The binder covers the exposed edge of a β-sheet, and the helix beside it, on a DUF6894 domain-containing protein from Methylobacterium. Every structure and binding outcome described here is computed rather than measured.

The target sequence is: MPRFYFDLDDGRHSTPDEEGGDHVDAEAARKELVGSLAQMANDQLPDGNVRDFYGILKDANGKALFKATISLRSGWIT

The starting minibinder is: SVTGKMLVRLPKNGKYKVTMGGKTFVIEKDQLAKAIVAMANGEDFEDLFPLEDFDDDDAEILIQITVKDELEDLNN

Modelled complex:
């Protein structure tokens, strides 16, 4: 199975993926990337501010294949 | 382009109320990541999460969550 790498950015720190993971294809890896971003966003709730999370899917050669953004906007409702 | 958008309400009782497509679903706190993935993949929330029978929350934080696909912005 080909190996892919997820570079994740929570708006403050970028975390390169030096280990990588094996996936059936790039579409499978993309779904896993979105899942990782979704978990980061869930772990940051509630933030109370605007927060953006970015993910870049790379192949073994370092080629960027896909970029996803999850945006959070929060405020109080009475 | 925007892949999906949901509104999340955080009631006092700790379960999330998620409005998507004009319907409101009850989602456990540890299931929000699953909901975001389902939205991004176009999955049917009615197959995954229970509908809210009534809305009686007293206080809420509204969180708008947007997933954006940026394949056209990638360097090739």
């Amino acid at each position: 199975m080909p190996r892919f790498y997820f570079d994740l950015d929570d708006g403050r720190h970028s975390t390169p993926d030096e280990e990588g993971g094996d996936h059936v294809d790039a579409e499978a890896a993309r779904k896993e990337l979105v899942g990782s971003l979704a978990q980061m966003a869930n772990d940051q709730l509630p933030d109370g501010n605007v927060r953006d999370f970015y993910g870049i899917l790379k192949d073994a050669n370092g080629k960027a294949l896909f970029k996803a953004t999850i945006s959070l906007r929060s405020g109080w409702i009475t | 382009s925007v892949t999906g958008k949901m509104l999340v309400r955080l009631p006092k009782n700790g379960k999330y109320k998620v409005t998507m497509g004009g319907k409101t679903f009850v989602i456990e706190k540890d299931q929000l990541a699953k909901a975001i993935v389902a939205m991004a993949n176009g999955e049917d929330f009615e197959d995954l999460f229970p509908l809210e029978d009534f809305d009686d929350d007293d206080a809420e934080i509204l969180i708008q969550i947007t997933v954006k696909d940026e394949l056209e912005d990638l360097n090739n």

The binder's fourth strand pairs with target residues K67 to I77 through backbone hydrogen bonds, while its first helix rests against target A38, Q39, N42 and L45. Each variant makes one or more swaps in the baseline, the best design up to that point.

The D69Q variant is predicted to bind more favorably than the starting design and becomes the baseline. Glutamine keeps aspartate's contact with target F66 and adds a hydrogen bond to target R30, which also gains one from binder N41. A longer, flexible, neutral side chain may fit this site better.

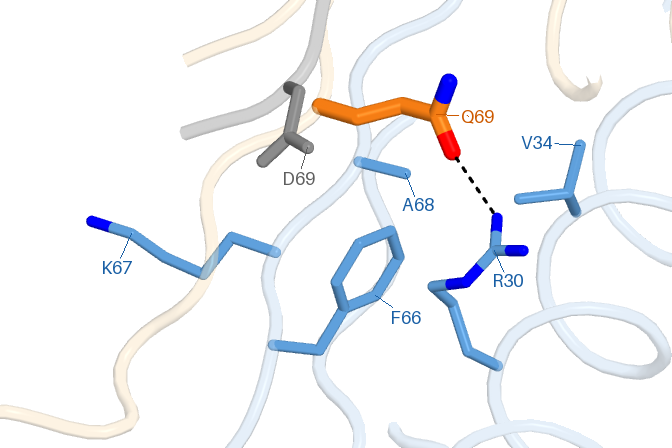
D69Q near target R30 and F66, with the old side chain gray, the new one orange and target residues blue. These views use one predicted model apiece and draw its polar contacts as dashes; the text follows the consensus of the predictions, so the two can differ.

E72K is predicted to be about as effective a binder as the baseline, and is not kept. Lysine loses the salt bridge to target K67 and contact with target F66, but keeps the backbone bond to target L65 and reaches target A64. The salt bridge therefore seems dispensable.

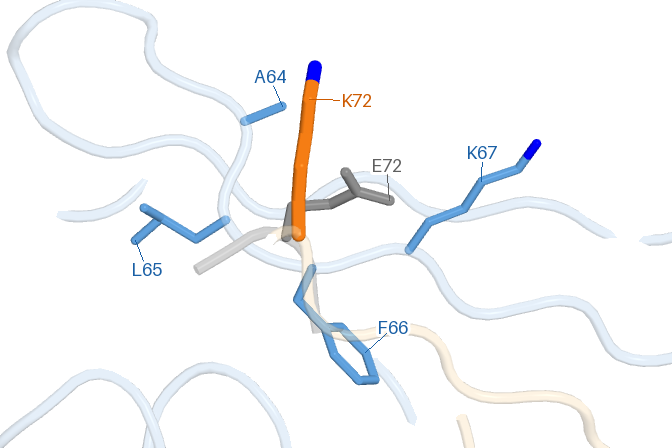
E72K beside target A64, L65, F66 and K67.

The E70W+L71F variant's modelled grip is tighter than before, and both swaps are carried forward. Tryptophan retains the backbone bond to target K67 and lays its broad ring across target K67, A68 and T69. Phenylalanine keeps leucine's contact with target F66 and adds target R30. Greater buried surface plausibly explains the gain, though neither swap can be credited alone.

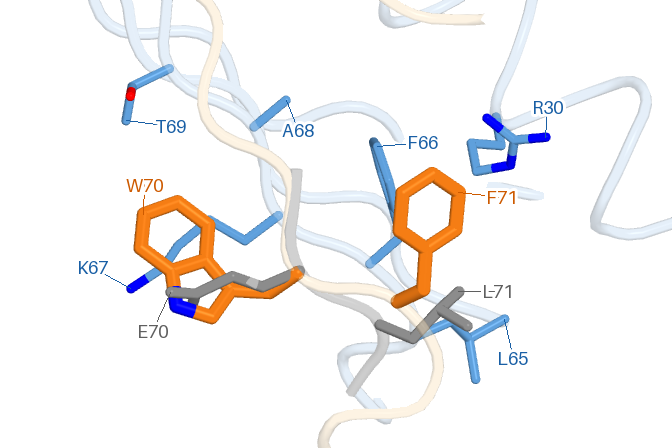
E70W+L71F with target R30 and L65 to T69.

Y16Q+V67Q appears highly detrimental to predicted binding. Binder position 16 loses its faint contact with target N42 and L45, and position 67 trades packing against target I70 for a hydrogen bond to target R30. The pose shifts, with binder E60 pairing with target G75 instead of I77. Losing hydrophobic contacts may let the strand slip out of register.

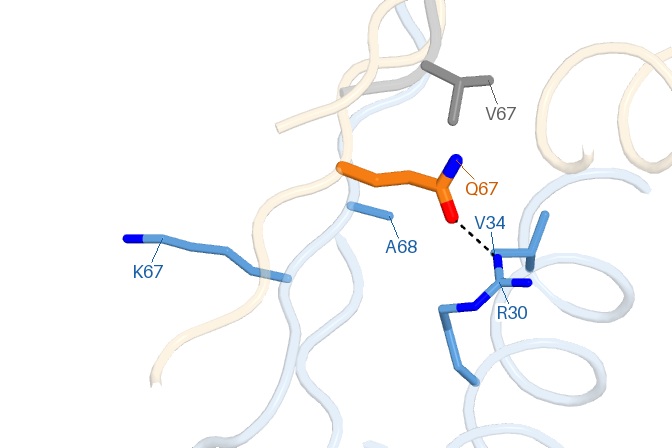
V67Q near target R30 and V34, with the old binder laid onto the new pose.

E60D+Q69F greatly weakens computed binding. Aspartate no longer makes the backbone bond to target I77, and phenylalanine meets target V34 and A68 instead of F66. Binder V67 and W70 also lose target I70 and A68, respectively, suggesting a disturbance along the strand.

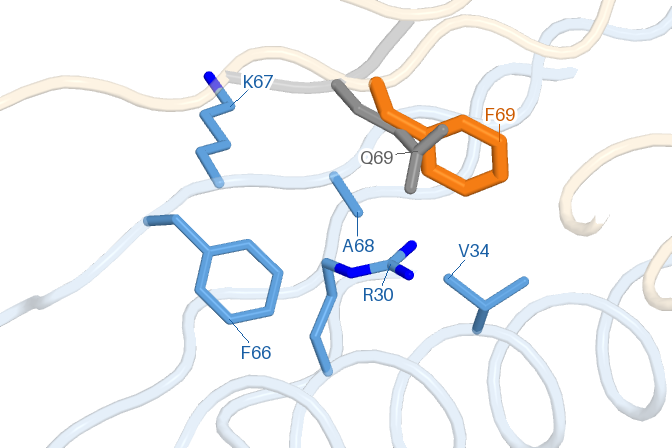
Q69F among target R30, V34, F66 and A68.

T66Y+V67K is predicted to bind far less favorably than the baseline. In the baseline, threonine's backbone pairs with target S71 and valine lies against target I70, but the variant cannot be placed reliably. A charge at a hydrophobic contact is one possible cause, although tyrosine may contribute.

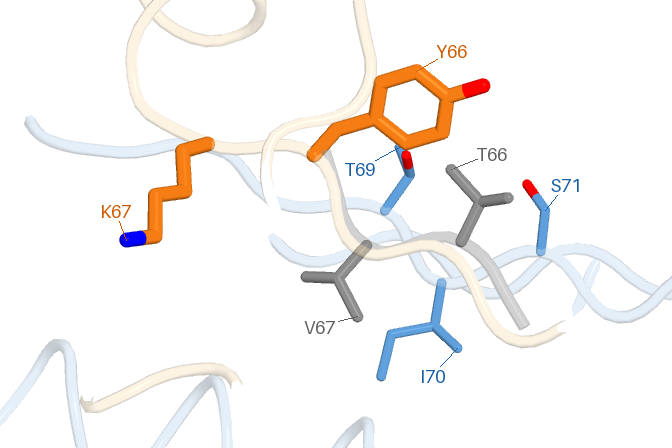
T66Y+V67K laid onto the earlier pose, beside target T69, I70 and S71.

L62M+Q69M is expected to bind about as well as the baseline, which stays unchanged. Binder M62 keeps the backbone bond to target G75 but loses leucine's contact with target I77, while binder M69 touches target F66 as glutamine does. Flexible methionine seems tolerable at both sites in this setting.

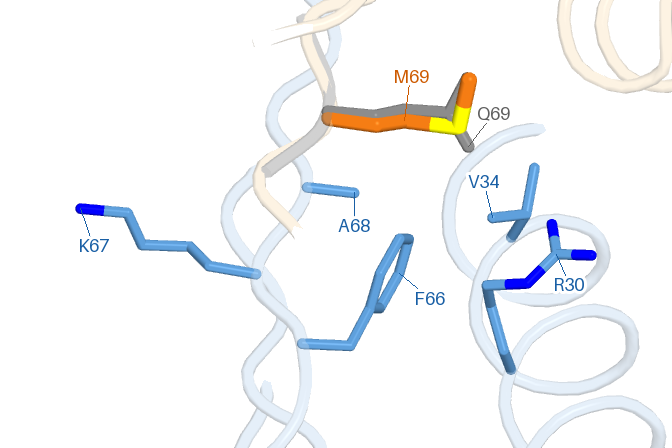
Q69M near target R30, V34 and F66.

The W70D+F71P variant's predicted grip is looser than before. Aspartate preserves the backbone bond to target K67 but none of tryptophan's packing. Proline only grazes target L65 and F66, whereas phenylalanine rests on target R30 and F66. Losing both aromatic side chains probably matters, and proline's constrained backbone generally suits strands poorly.

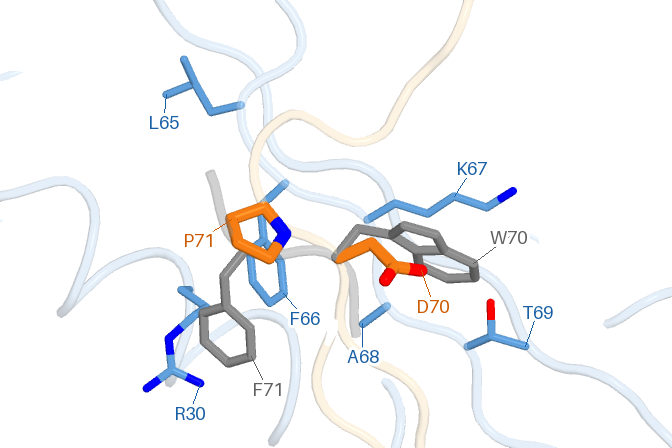
W70D+F71P with target R30 and L65 to T69.

L32F+Q69D appears very damaging to modelled binding. Phenylalanine adds target N42 to leucine's contact with target L45, and aspartate forms a salt bridge with target R30. However, binder V67 and W70 again lose target I70 and A68, and these losses along the strand may outweigh the additions.

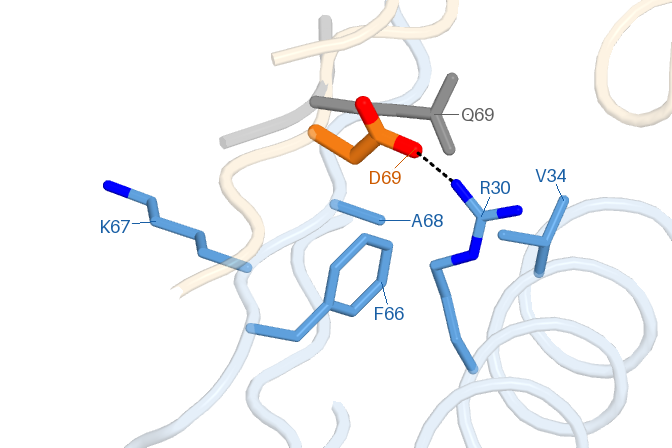
Q69D beside target R30, F66 and A68.

V67H+W70Q sharply weakens predicted binding. Histidine only brushes target I70 and nearby residues, replacing valine's steady contact. Glutamine keeps the backbone bond to target K67 but gives up tryptophan's cover of target K67 to T69. This stretch seems to prefer nonpolar partners.

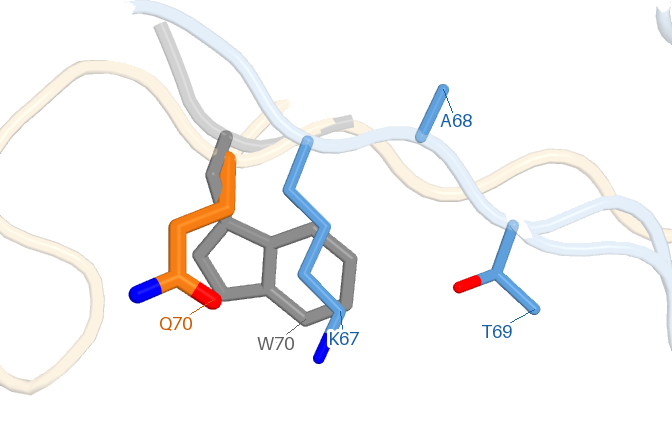
W70Q beside target K67, A68 and T69.

The T66E variant is computed to bind about as favorably as the baseline, and is not adopted. The bond to target S71 survives, presumably because it uses backbone atoms that both residues share.

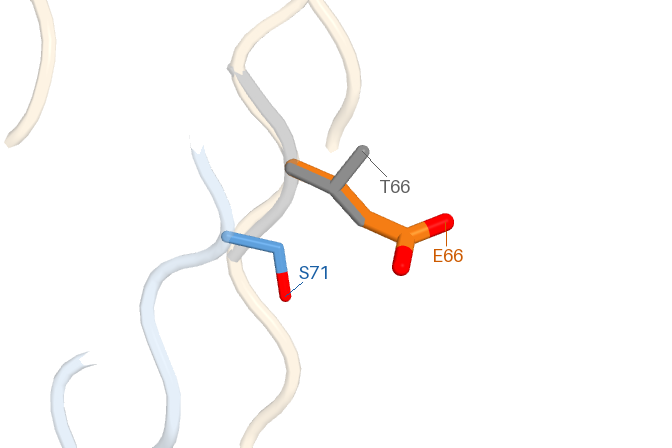
T66E opposite target S71.

E60L+I61A is predicted to be a much weaker binder. In the baseline, binder E60 pairs with target I77 and binder I61 lies against target W76, but the variant finds no dependable position on the target. Alanine may be too small to support this end of the strand, though the paired swaps leave the cause open.

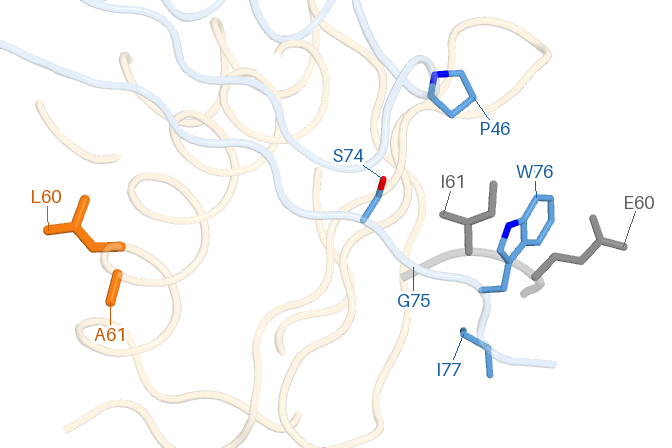
E60L+I61A laid onto the earlier pose, near target P46, W76 and I77.

The E60I+I65V variant's modelled grip is about the same as before, so the baseline stands. Isoleucine keeps the backbone bond to target I77 and adds contact with target W76, while the shorter valine still reaches target L72. Both are β-branched, which may help preserve the strand.

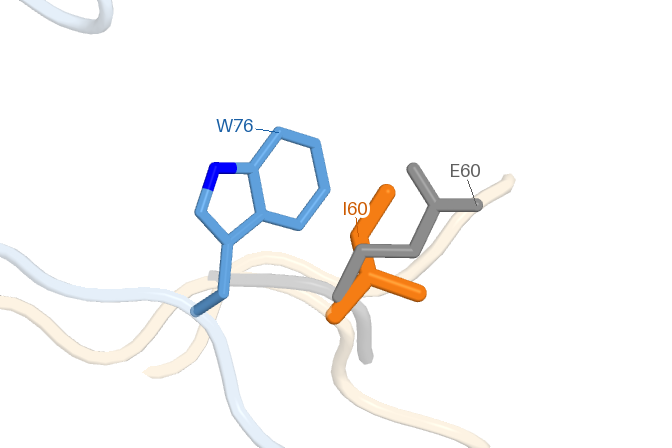
E60I next to target W76.

A59V+L74Y appears detrimental to computed binding. Binder position 59 only skims target I77 with either residue. Tyrosine keeps leucine's contact with target L65 but exchanges target A64 for A26. These contacts do not clearly explain the loss.

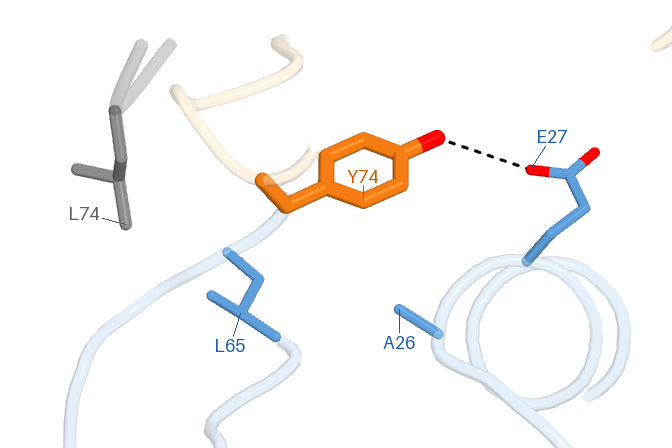
L74Y near target A26, E27 and L65, with the old binder laid onto the new pose.

L32M strengthens predicted binding and joins the baseline. Methionine rests on target L45, as leucine does, but binder Y16 and K29 now also pack against that residue, and K29 gains a hydrogen bond to the backbone of target N42. The unbranched, flexible side chain may let its neighbors settle closer to the target.

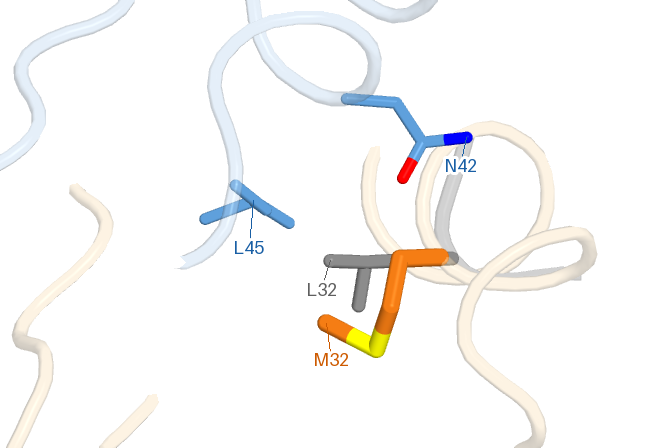
L32M beside target N42 and L45.

Q69M+F71L is predicted to bind far less favorably than the baseline. Both original residues touch target F66, and the phenylalanine also meets target R30, but the variant yields no trustworthy complex. Losing the ring may contribute. Yet each replacement is tolerated in an earlier design, so the contacts do not account for so large a drop.

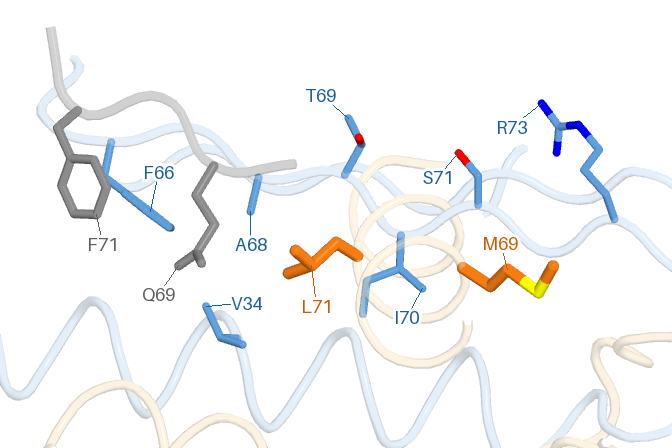
Q69M+F71L laid onto the earlier pose, with target V34, F66 and A68.

K5I+K29H is expected to be a stronger binder, and both swaps are kept. Binder position 5 has no lasting target contact before or after. Histidine retains lysine's contact with target L45 and the bond from its own backbone to target N42, but bonds to the target backbone at L45 instead of N42. The backbones of binder M32 and A33 also gain bonds to target N42. A better-seated helix could explain the gain, although an indirect effect of K5I cannot be excluded.

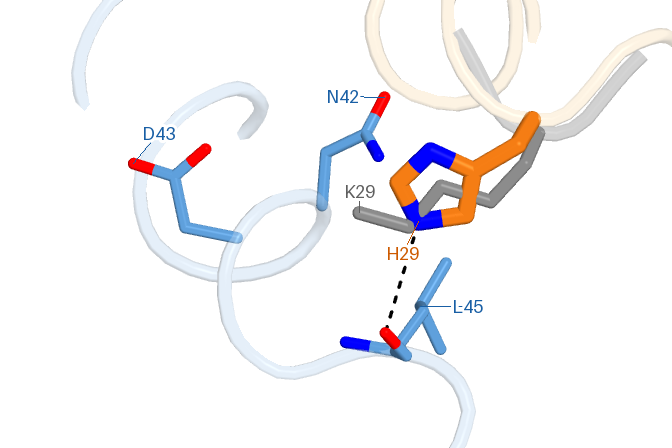
K29H near target N42, D43 and L45.

The I61A variant's predicted grip is far looser than before. Isoleucine packs against target P46 and W76, whereas with alanine no reliable arrangement emerges. This swap alone is enough for the loss, suggesting that hydrophobic bulk here anchors the strand and that its removal also underlies the E60L+I61A result.

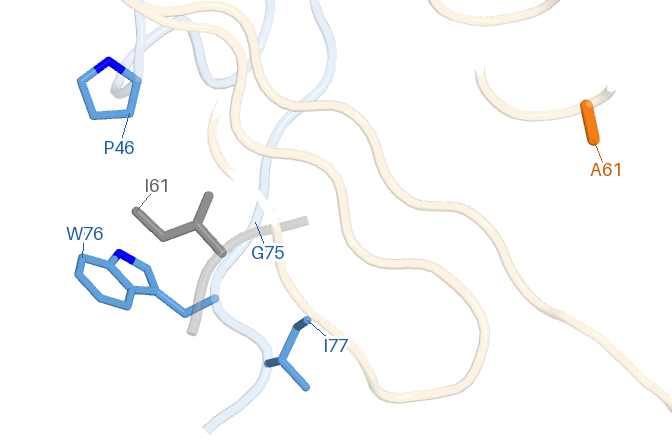
I61A laid onto the earlier pose, near target P46, G75, W76 and I77.

The best design carries K5I+K29H+L32M+D69Q+E70W+L71F. It is predicted to bind far more favorably than the starting design, and its interface is modelled with confidence.

Its sequence is: SVTGIMLVRLPKNGKYKVTMGGKTFVIEHDQMAKAIVAMANGEDFEDLFPLEDFDDDDAEILIQITVKQWFEDLNN

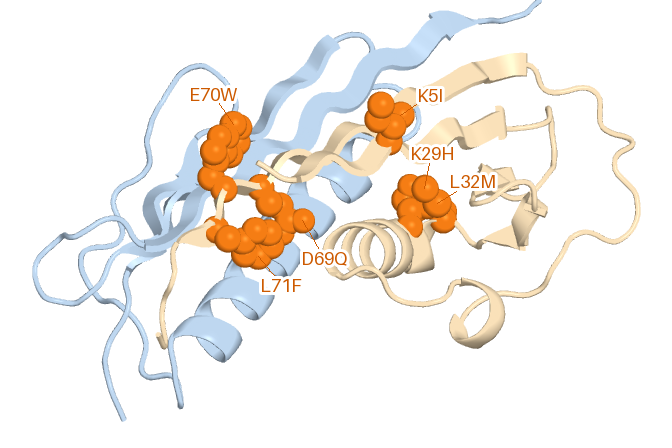
The final complex, with the target pale blue, the binder pale orange and side chains that differ from the start as orange spheres.

The predictions favor a binder whose strand pairs with the target's sheet edge through the backbones of binder positions 60, 62, 64, 66, 68 and 70, supported by hydrophobic side chains. They favor a bulky nonpolar residue at binder position 61 against target P46 and W76, and valine at position 67 against target I70. An aromatic pair at binder positions 70 and 71 covers target R30 and F66 to T69, while position 69 suits a flexible, neutral residue such as glutamine. On the binder's helix, the preferred partners for target N42 and L45 are methionine at 32 and histidine at 29, the latter tested only alongside K5I.

Binder positions 60, 62, 65, 66 and 72 tolerate some variation, and salt bridges bring no evident predicted benefit. The models argue against shrinking binder position 61 and, on the evidence of paired swaps, against polar or charged residues at 67, a rigid ring at 69 and loss of the aromatics at 70 and 71. They also disfavor aspartate at binder position 69 and changes that pull the strand out of register.